The binder covers a surface of the Streptomyces ribosome hibernation promoting factor where a β-strand and its flanking loops lie beside a helix. The strand offers backbone hydrogen bonds, several nonpolar side chains and a glutamate, while the helix is rich in positive charge.

Target sequence: MDYTLDGENVEITDALRAWVGEKLDTLNAGLATDTLSAQVTLKAEGSEHHALGILWVDGVELSAVPAVGPDVHVAVNRLVDKLSAQLRRHTQRMYGRPK

Starting minibinder, 94 residues: SLRELKEKFRNAVLEQAKKLAEDKAGVFIMIYKNGDIEVTFYEYDEDEDDDDEENAVELELELSGKSEKEAEKILKKAVKKAQKIIDKIAKKLQ

Here is the predicted structure of the unmutated complex.
């Protein structure tokens, strides 16, 4: 999926970018692949790493509380978990629950 | 600008929400292309499998068609509402 990745006091290496892309791709697994894009910002503040994410799905911007972790990988994993939950909640409301 | 007002609103609410226990409550913000905003406050712990179907509080902000001055007024009021909701949830979780 299309995404941007920016860092504040975090070096965005090719390896980190690829890893983040893989995690973001998991958000797309239950959806139409052409309707999801993301913007992720990583920030290091002392011993804490923050991950802020914004998703766009069907013209709707979705965001959640920034994730915090002791390193960038934990922060991103927590961010993806938060966004996944929000995305699932959004799709359940659009498509209804019962099958 | 209107974009800056919406970003300030988003940031303010999410900053306040940092006091919520991450595994017990959360806040989600949806911003629509027409400018409308929906904020969802949910408590995971209160409904162990989350199916009272209404285990969430929602604020809906109608900003489409509003002037920048009117949108600013709506958003400032909404920040205060969101803070009260977040504080209530945080106190409950203590």
């Amino acid at each position: 999926m299309d995404y941007t990745l920016d860092g504040e006091n975090v070096e965005i290496t090719d390896a980190l970018r690829a890893w983040v892309g893989e995690k973001l791709d998991t958000l797309n697994a239950g959806l139409a692949t052409d309707t999801l894009s993301a913007q992720v910002t990583l920030k290091a503040e002392g011993s804490e790493h923050h991950a802020l994410g914004i998703l766009w799905v069907d013209g709707v911007e979705l965001s959640a509380v920034p994730a915090v972790g002791p390193d960038v990988h934990v922060a991103v994993n927590r961010l993806v978990d938060k966004l996944s939950a929000q995305l699932r909640r959004h799709t359940q409301r659009m498509y209804g629950r019962p099958k | 600008s209107l974009r800056e007002l919406k970003e300030k609103f988003r940031n303010a609410v999410l900053e306040q929400a940092k006091k919520l226990a991450e595994d017990k409550a959360g806040v989600f913000i949806m911003i629509y292309k027409n400018g409308d905003i929906e904020v969802t406050f949910y408590e995971y712990d209160e409904d162990e499998d989350d199916d009272d179907e209404e285990n969430a509080v929602e604020l809906e902000l109608e900003l489409s068609g509003k002037s920048e001055k009117e949108a600013e007024k709506i958003l400032k009021k909404a920040v205060k509402k969101a803070q009260k909701i977040i504080d209530k949830i945080a106190k409950k979780l203590q």

At the start, the binder's first strand pairs with the target strand at Glu61 and Ser63. Its first helix lies over target Ala64, Val65 and Pro66, and its glutamates reach Lys82 and Arg93 on the target helix. All structures and binding effects here are computed rather than measured, so they may be mistaken.

## Step 1: Lys33

With glycine in place of Lys33, in the loop after the binder's first strand, the design ranks about the same. Lysine rests against target Gly59, whereas glycine hardly reaches it. That side-chain contact seems to add little, and the starting design remains the current lead.

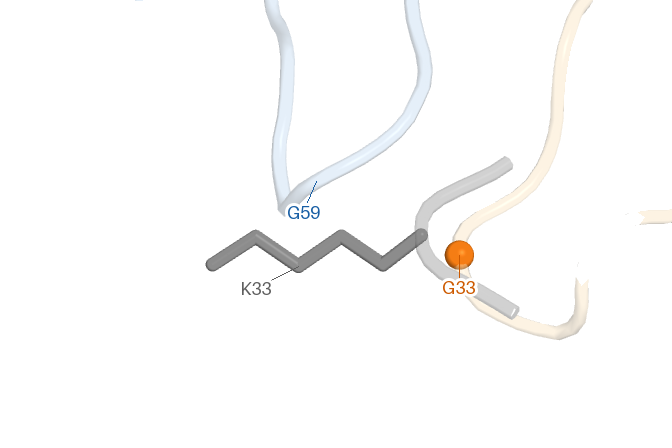
Glycine in place of Lys33 near target Gly59, with the old side chain gray, the new residue orange and the target blue. Throughout, dashed lines are the polar contacts of just the one model drawn; the description keeps to bonds found in a majority of the models.

## Step 2: Arg10

Leucine in place of Arg10, on the binder's first helix, is predicted to bind worse. Arginine forms a salt bridge with target Glu61, which an uncharged leucine cannot do. Losing it is a plausible cause, although the variant has no reliable modelled pose to confirm this.

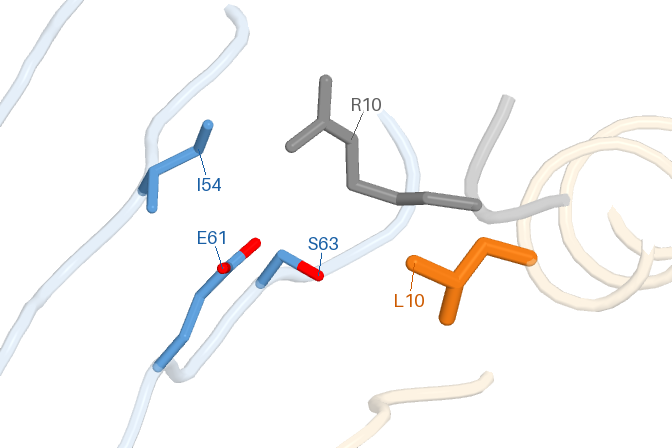
Leucine in place of Arg10, with target Ile54, Glu61 and Ser63.

## Step 3: Leu14

Aspartate in place of Leu14, a turn along the same helix, ranks far lower. Leucine sits against target Ala64 and Val65, and the variant cannot be placed with confidence. A carboxylate here would probably have to shed water while gaining little from these nonpolar neighbours.

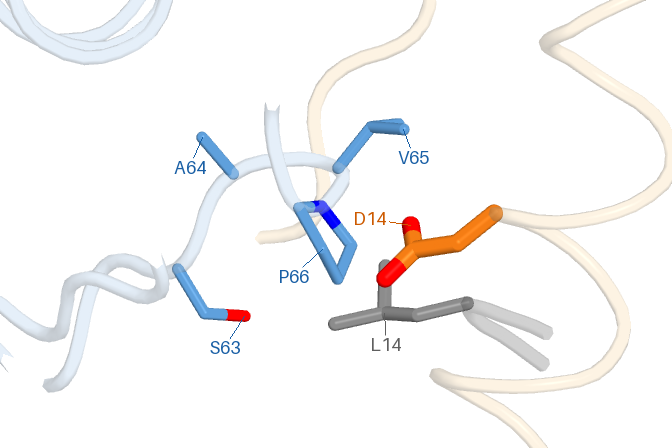
Aspartate in place of Leu14, beside target Ser63, Ala64, Val65 and Pro66.

## Step 4: Ile29

Putting asparagine in place of Ile29, in the first strand, makes the design far less likely to bind, by the model. The isoleucine's backbone hydrogen-bonds to the backbone of target Ser63 and to target Gln86. No dependable pose emerges for the variant. Asparagine has the same backbone groups but is polar and less suited to strands, so it may undermine the shape that presents them.

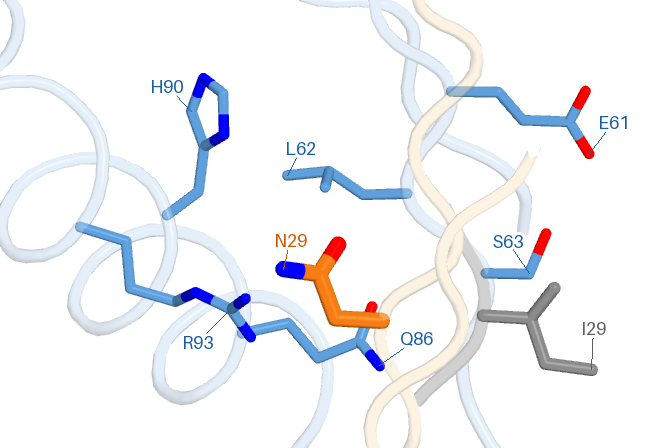
Asparagine in place of Ile29, with target residues including Leu62, Ser63 and Gln86.

## Step 5: Ile31

Threonine in place of Ile31 is predicted to bind far worse. This strand isoleucine pairs its backbone with target Glu61 and also lies against that residue, while the variant's placement is uncertain. Threonine keeps the branched shape that strands favor, which suggests that nonpolar bulk matters here too.

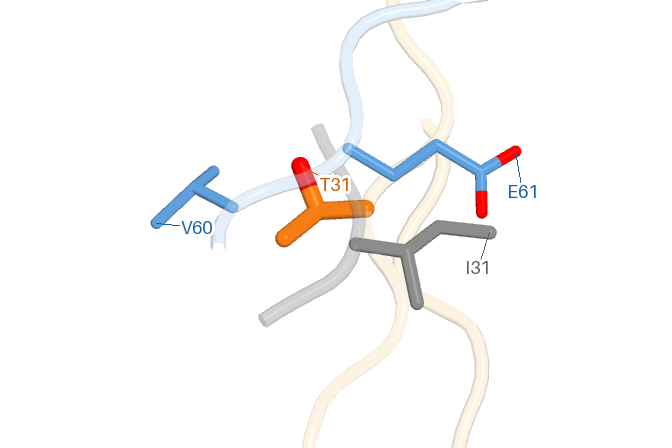
Threonine in place of Ile31, next to target Val60 and Glu61.

## Step 6: Glu58

Aspartate in place of Glu58, in the binder's fourth strand, leaves the ranking essentially unchanged. The salt bridge to target Arg93 dwindles to a marginal contact with the shorter acid. Binder Glu38 also pairs with that arginine, which may cushion the loss. The starting design is still the current lead.

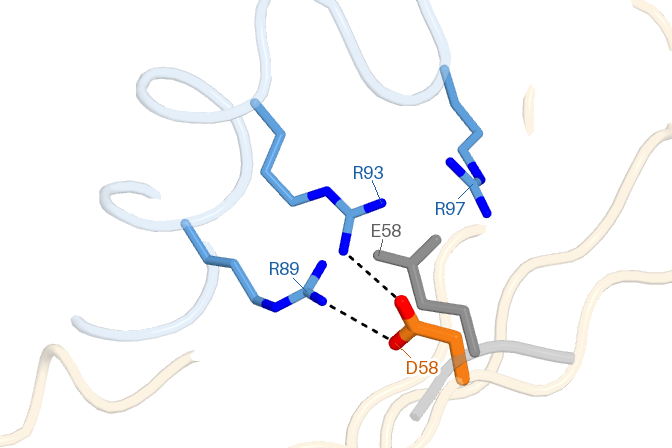
Aspartate in place of Glu58, with target Arg89, Arg93 and Arg97.

## Step 7: Phe28

With glutamate in place of Phe28, in the first strand, the design is predicted to bind better. Phenylalanine touches target Ala64 and Gln86; glutamate keeps the Gln86 contact and forms a salt bridge with target Arg89. Binder Ala17 also comes against target Val65. An acid appears to suit a position facing the basic helix, and this variant becomes the current lead.

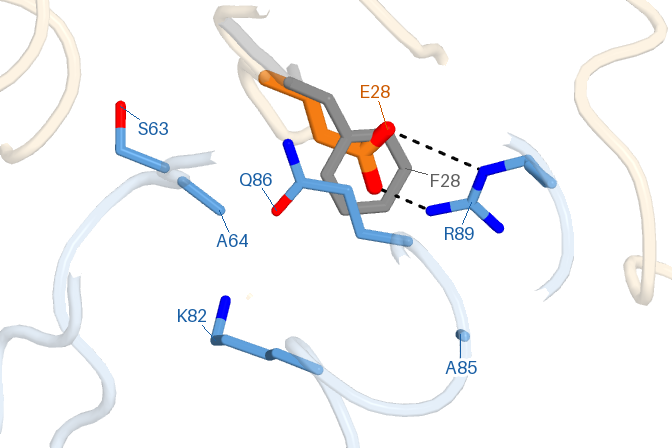
Glutamate in place of Phe28, among target residues including Ala64, Gln86 and Arg89.

## Step 8: Tyr32

Phenylalanine in place of Tyr32, at the end of the first strand, ranks level with the current lead and is not kept. Without its hydroxyl, the ring contacts target Lys99 instead of Val60, and binder Met30 gains a contact with target Arg93. The hydroxyl looks dispensable.

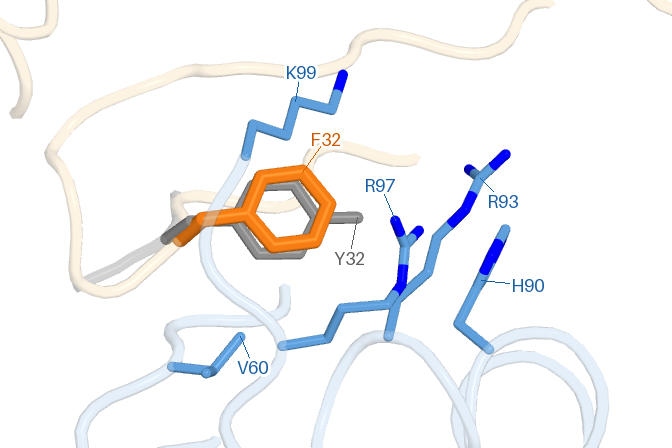
Phenylalanine in place of Tyr32, with target residues including Val60, Arg93 and Lys99.

## Step 9: Glu28

Serine in place of Glu28 ranks far lower. It still touches target Gln86 but loses the salt bridge to Arg89. Binder Arg10 and Lys18 also lose their contacts with target Ile54 and Pro66, respectively. New packing of binder Leu14 and Val27 against target Val65, and of binder Glu38 against target Arg93, does not compensate. Serine probably lacks both the reach and the charge this position favors.

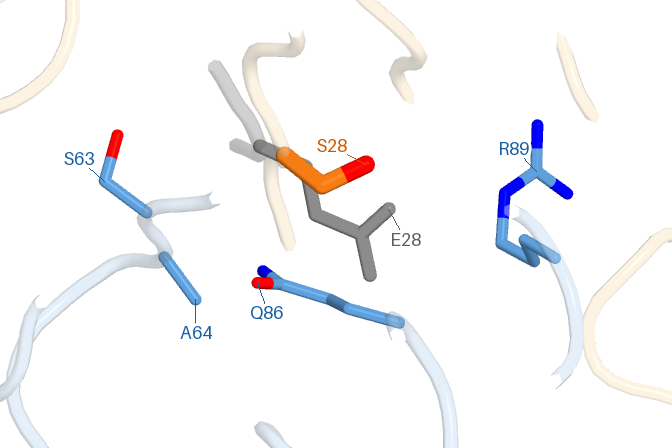
Serine in place of Glu28, with target Ser63, Ala64, Gln86 and Arg89.

## Step 10: Ala17

Glycine in place of Ala17, in the first helix, makes binding more likely, by the model. Alanine's methyl group meets target Val65, and glycine only grazes it, but binder Leu14 and Val27 now settle against that valine. Glycine usually costs a helix some stability, yet here the space it frees may let its neighbours fit more closely. The mutation joins Glu28 in the current lead.

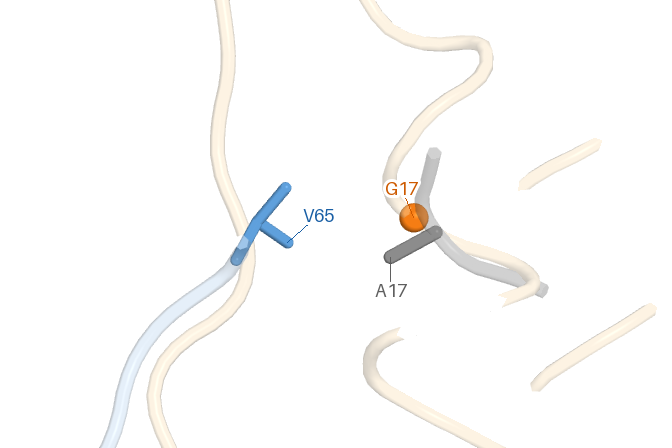
Glycine in place of Ala17, opposite target Val65.

## Step 11: Arg10

Asparagine in place of Arg10 is predicted to bind worse. In the current lead, arginine lies along target Ile54 and Ser63 and bridges to Glu61. Asparagine makes only a hydrogen bond to Ser63, while binder Tyr42 gains a contact with target Arg89. A short neutral side chain seems a poor substitute for arginine's length and charge.

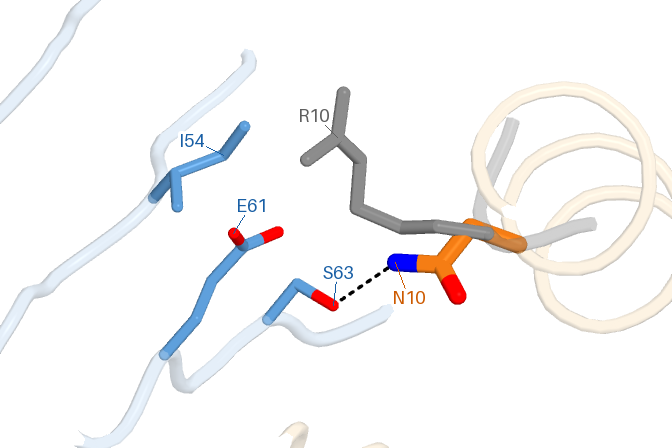
Asparagine in place of Arg10, near target Ile54, Glu61 and Ser63.

## Step 12: Asp47

Glutamate in place of Asp47 makes no appreciable difference to predicted binding. Neither acid holds a lasting contact with the target from this binder loop, and the charge is conserved. The current lead keeps its aspartate.

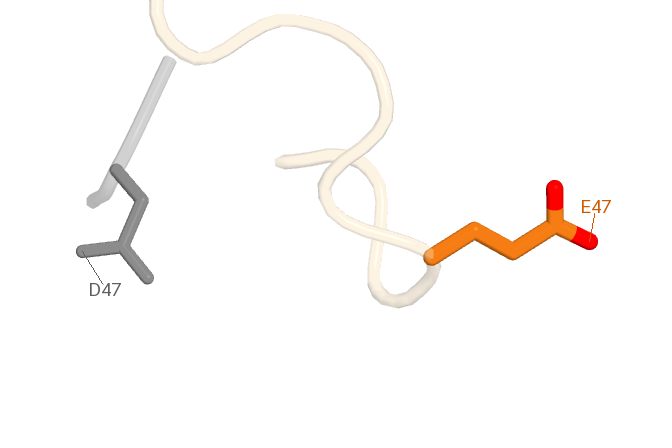
Glutamate in place of Asp47, with the old binder laid onto the new pose and no target residue close enough to draw.

## Step 13: Arg10

With tyrosine in place of Arg10, the design ranks far lower. Tyrosine cannot reproduce the salt bridge to target Glu61, and its rigid ring may fit poorly where the flexible arginine runs past target Ile54 and Ser63. This remains an inference, since the variant yields no trustworthy pose.

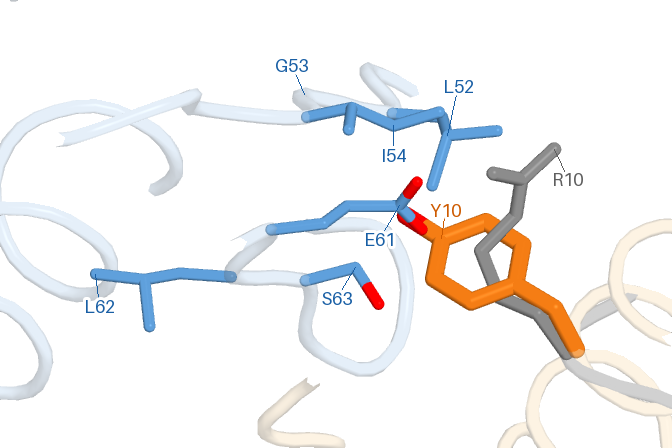
Tyrosine in place of Arg10, laid onto the earlier design's pose, with target residues including Ile54, Glu61 and Ser63.

## Step 14: Glu28

Phenylalanine in place of Glu28 restores the starting residue and is predicted to bind worse. The ring touches target Ala64 and Gln86, but the salt bridge to Arg89 disappears, as does the hydrogen bond from binder Ile29's backbone to target Gln86. The preference seen in step 7 therefore holds with binder Gly17 present.

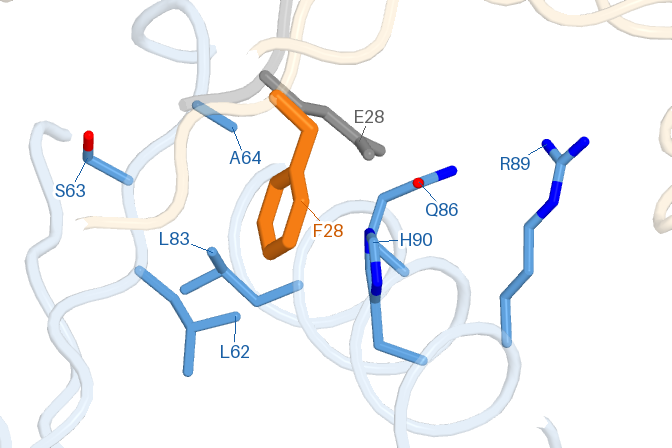
Phenylalanine in place of Glu28, with target residues including Ala64, Gln86 and Arg89.

## Step 15: Asp51

Tyrosine in place of Asp51, in the binder's third strand, ranks higher. Aspartate has no persistent target contact, whereas tyrosine lies against target Arg89. That arginine also gains a contact with binder Tyr42 and a salt bridge with binder Asp50. Elsewhere, binder Met30 reaches target Val60, and binder Ile29 loses its hydrogen bond to target Gln86. Aromatic rings pair well with arginine's flat charged group, so enclosing Arg89 may explain the gain. The current lead now includes Tyr51.

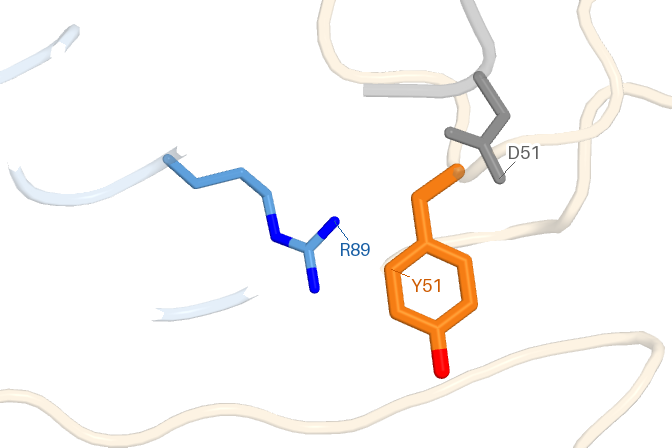
Tyrosine in place of Asp51, beside target Arg89.

## Step 16: Glu53

Lysine in place of Glu53, in a binder loop, ranks about the same and is not adopted. Glutamate rests on target Arg89, which lysine scarcely meets. Binder Met30, Tyr42 and Glu58 lose contacts with target Val60, Arg89 and Arg93, respectively, while binder Glu22 and Ile29 gain hydrogen bonds to target Val68 and Gln86. These shifts may roughly cancel.

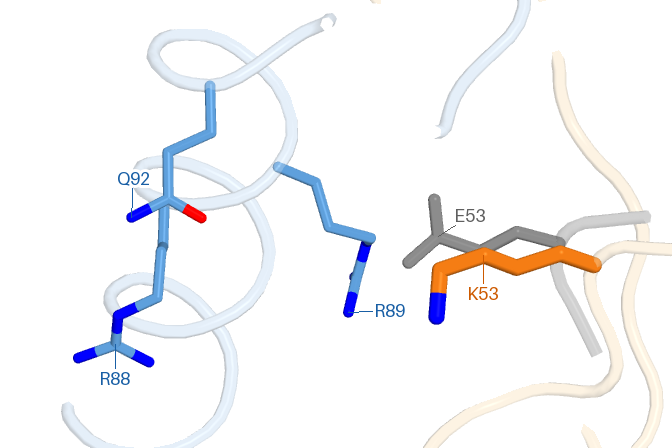
Lysine in place of Glu53, with target Arg88, Arg89 and Gln92.

## Step 17: Lys18

With methionine in place of Lys18, on the first helix, predicted binding holds steady. Lysine touches target Pro66, and methionine adds target His50 and Val65. The contacts do not explain why this broader packing brings no gain, and the current lead retains lysine.

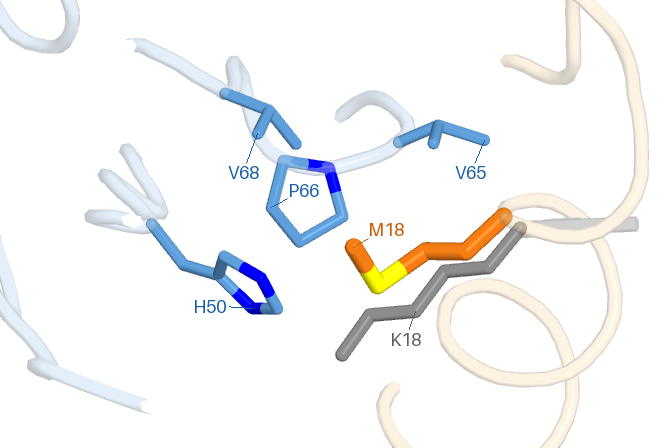
Methionine in place of Lys18, with target His50, Val65, Pro66 and Val68.

## Step 18: Tyr32

Leucine in place of Tyr32 is about as likely to bind, by the model. Tyrosine lies against target Val60 and Lys99, while leucine only brushes target Gly59. Binder Met30 and Tyr42 also lose contact with target His90 and Arg89, respectively. As in step 8, the position appears tolerant, and tyrosine stays.

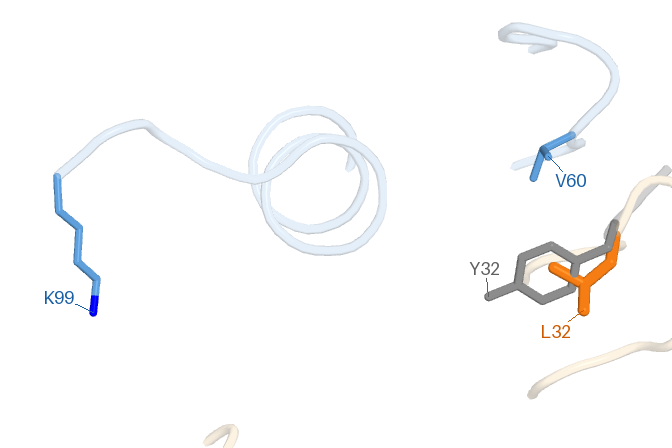
Leucine in place of Tyr32, near target Val60 and Lys99.

## Step 19: Glu28

Aspartate in place of Glu28 is predicted to bind worse. Both acids touch target Gln86 and bridge to Arg89, so charge alone is not enough. Binder Met30 and Tyr42 lose their packing against target Val60 and Arg89, although binder Arg10, Glu22 and Ile29 gain contacts with target Glu61, Ala67 and Gln86, respectively. The shorter acid may keep its salt bridge only by shifting the surrounding interface.

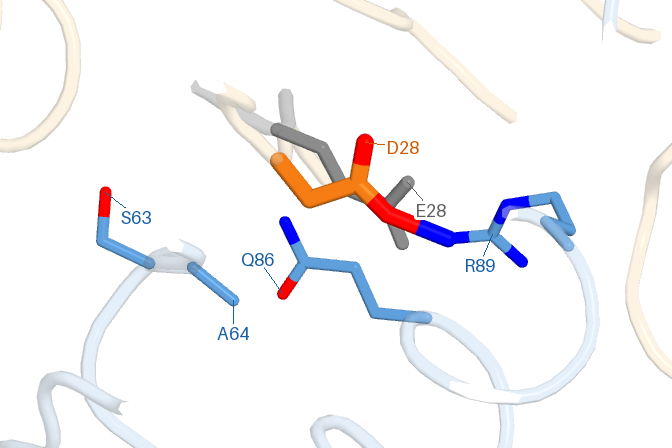
Aspartate in place of Glu28, with target Ser63, Ala64, Gln86 and Arg89.

## What the predictions favor

The best design overall is the lead from step 15, which carries Gly17, Glu28 and Tyr51. It ranks far higher than the start, and its interface is modelled with confidence.

Final sequence: SLRELKEKFRNAVLEQGKKLAEDKAGVEIMIYKNGDIEVTFYEYDEDEDDYDEENAVELELELSGKSEKEAEKILKKAVKKAQKIIDKIAKKLQ

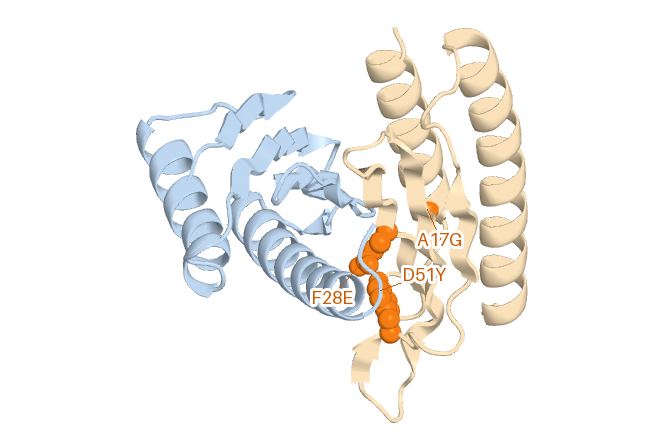
The whole final complex, with the target pale blue, the binder pale orange and the side chains that differ from the start as orange spheres.

The predictions favor a binder that extends the target's sheet, with the backbones of binder Val27, Ile29 and Ile31 pairing with target Val65, Ser63 and Glu61. Positions 29 and 31 appear to need nonpolar, strand-forming side chains. On the binder's first helix, the preferred residues are a long, positive arginine at 10 for target Glu61, a nonpolar leucine at 14, and a glycine at 17 that seems to leave room for target Val65.

Against the basic helix, the predictions favor surrounding target Arg89 with acidic and aromatic side chains, especially glutamate at binder position 28 and tyrosine at 51. Binder positions 18, 32, 33, 47, 53 and 58 tolerate the mutations tried. The changes to avoid are a neutral residue at 10, an acid at 14, polar replacements at 29 or 31, and a shorter or uncharged side chain at 28.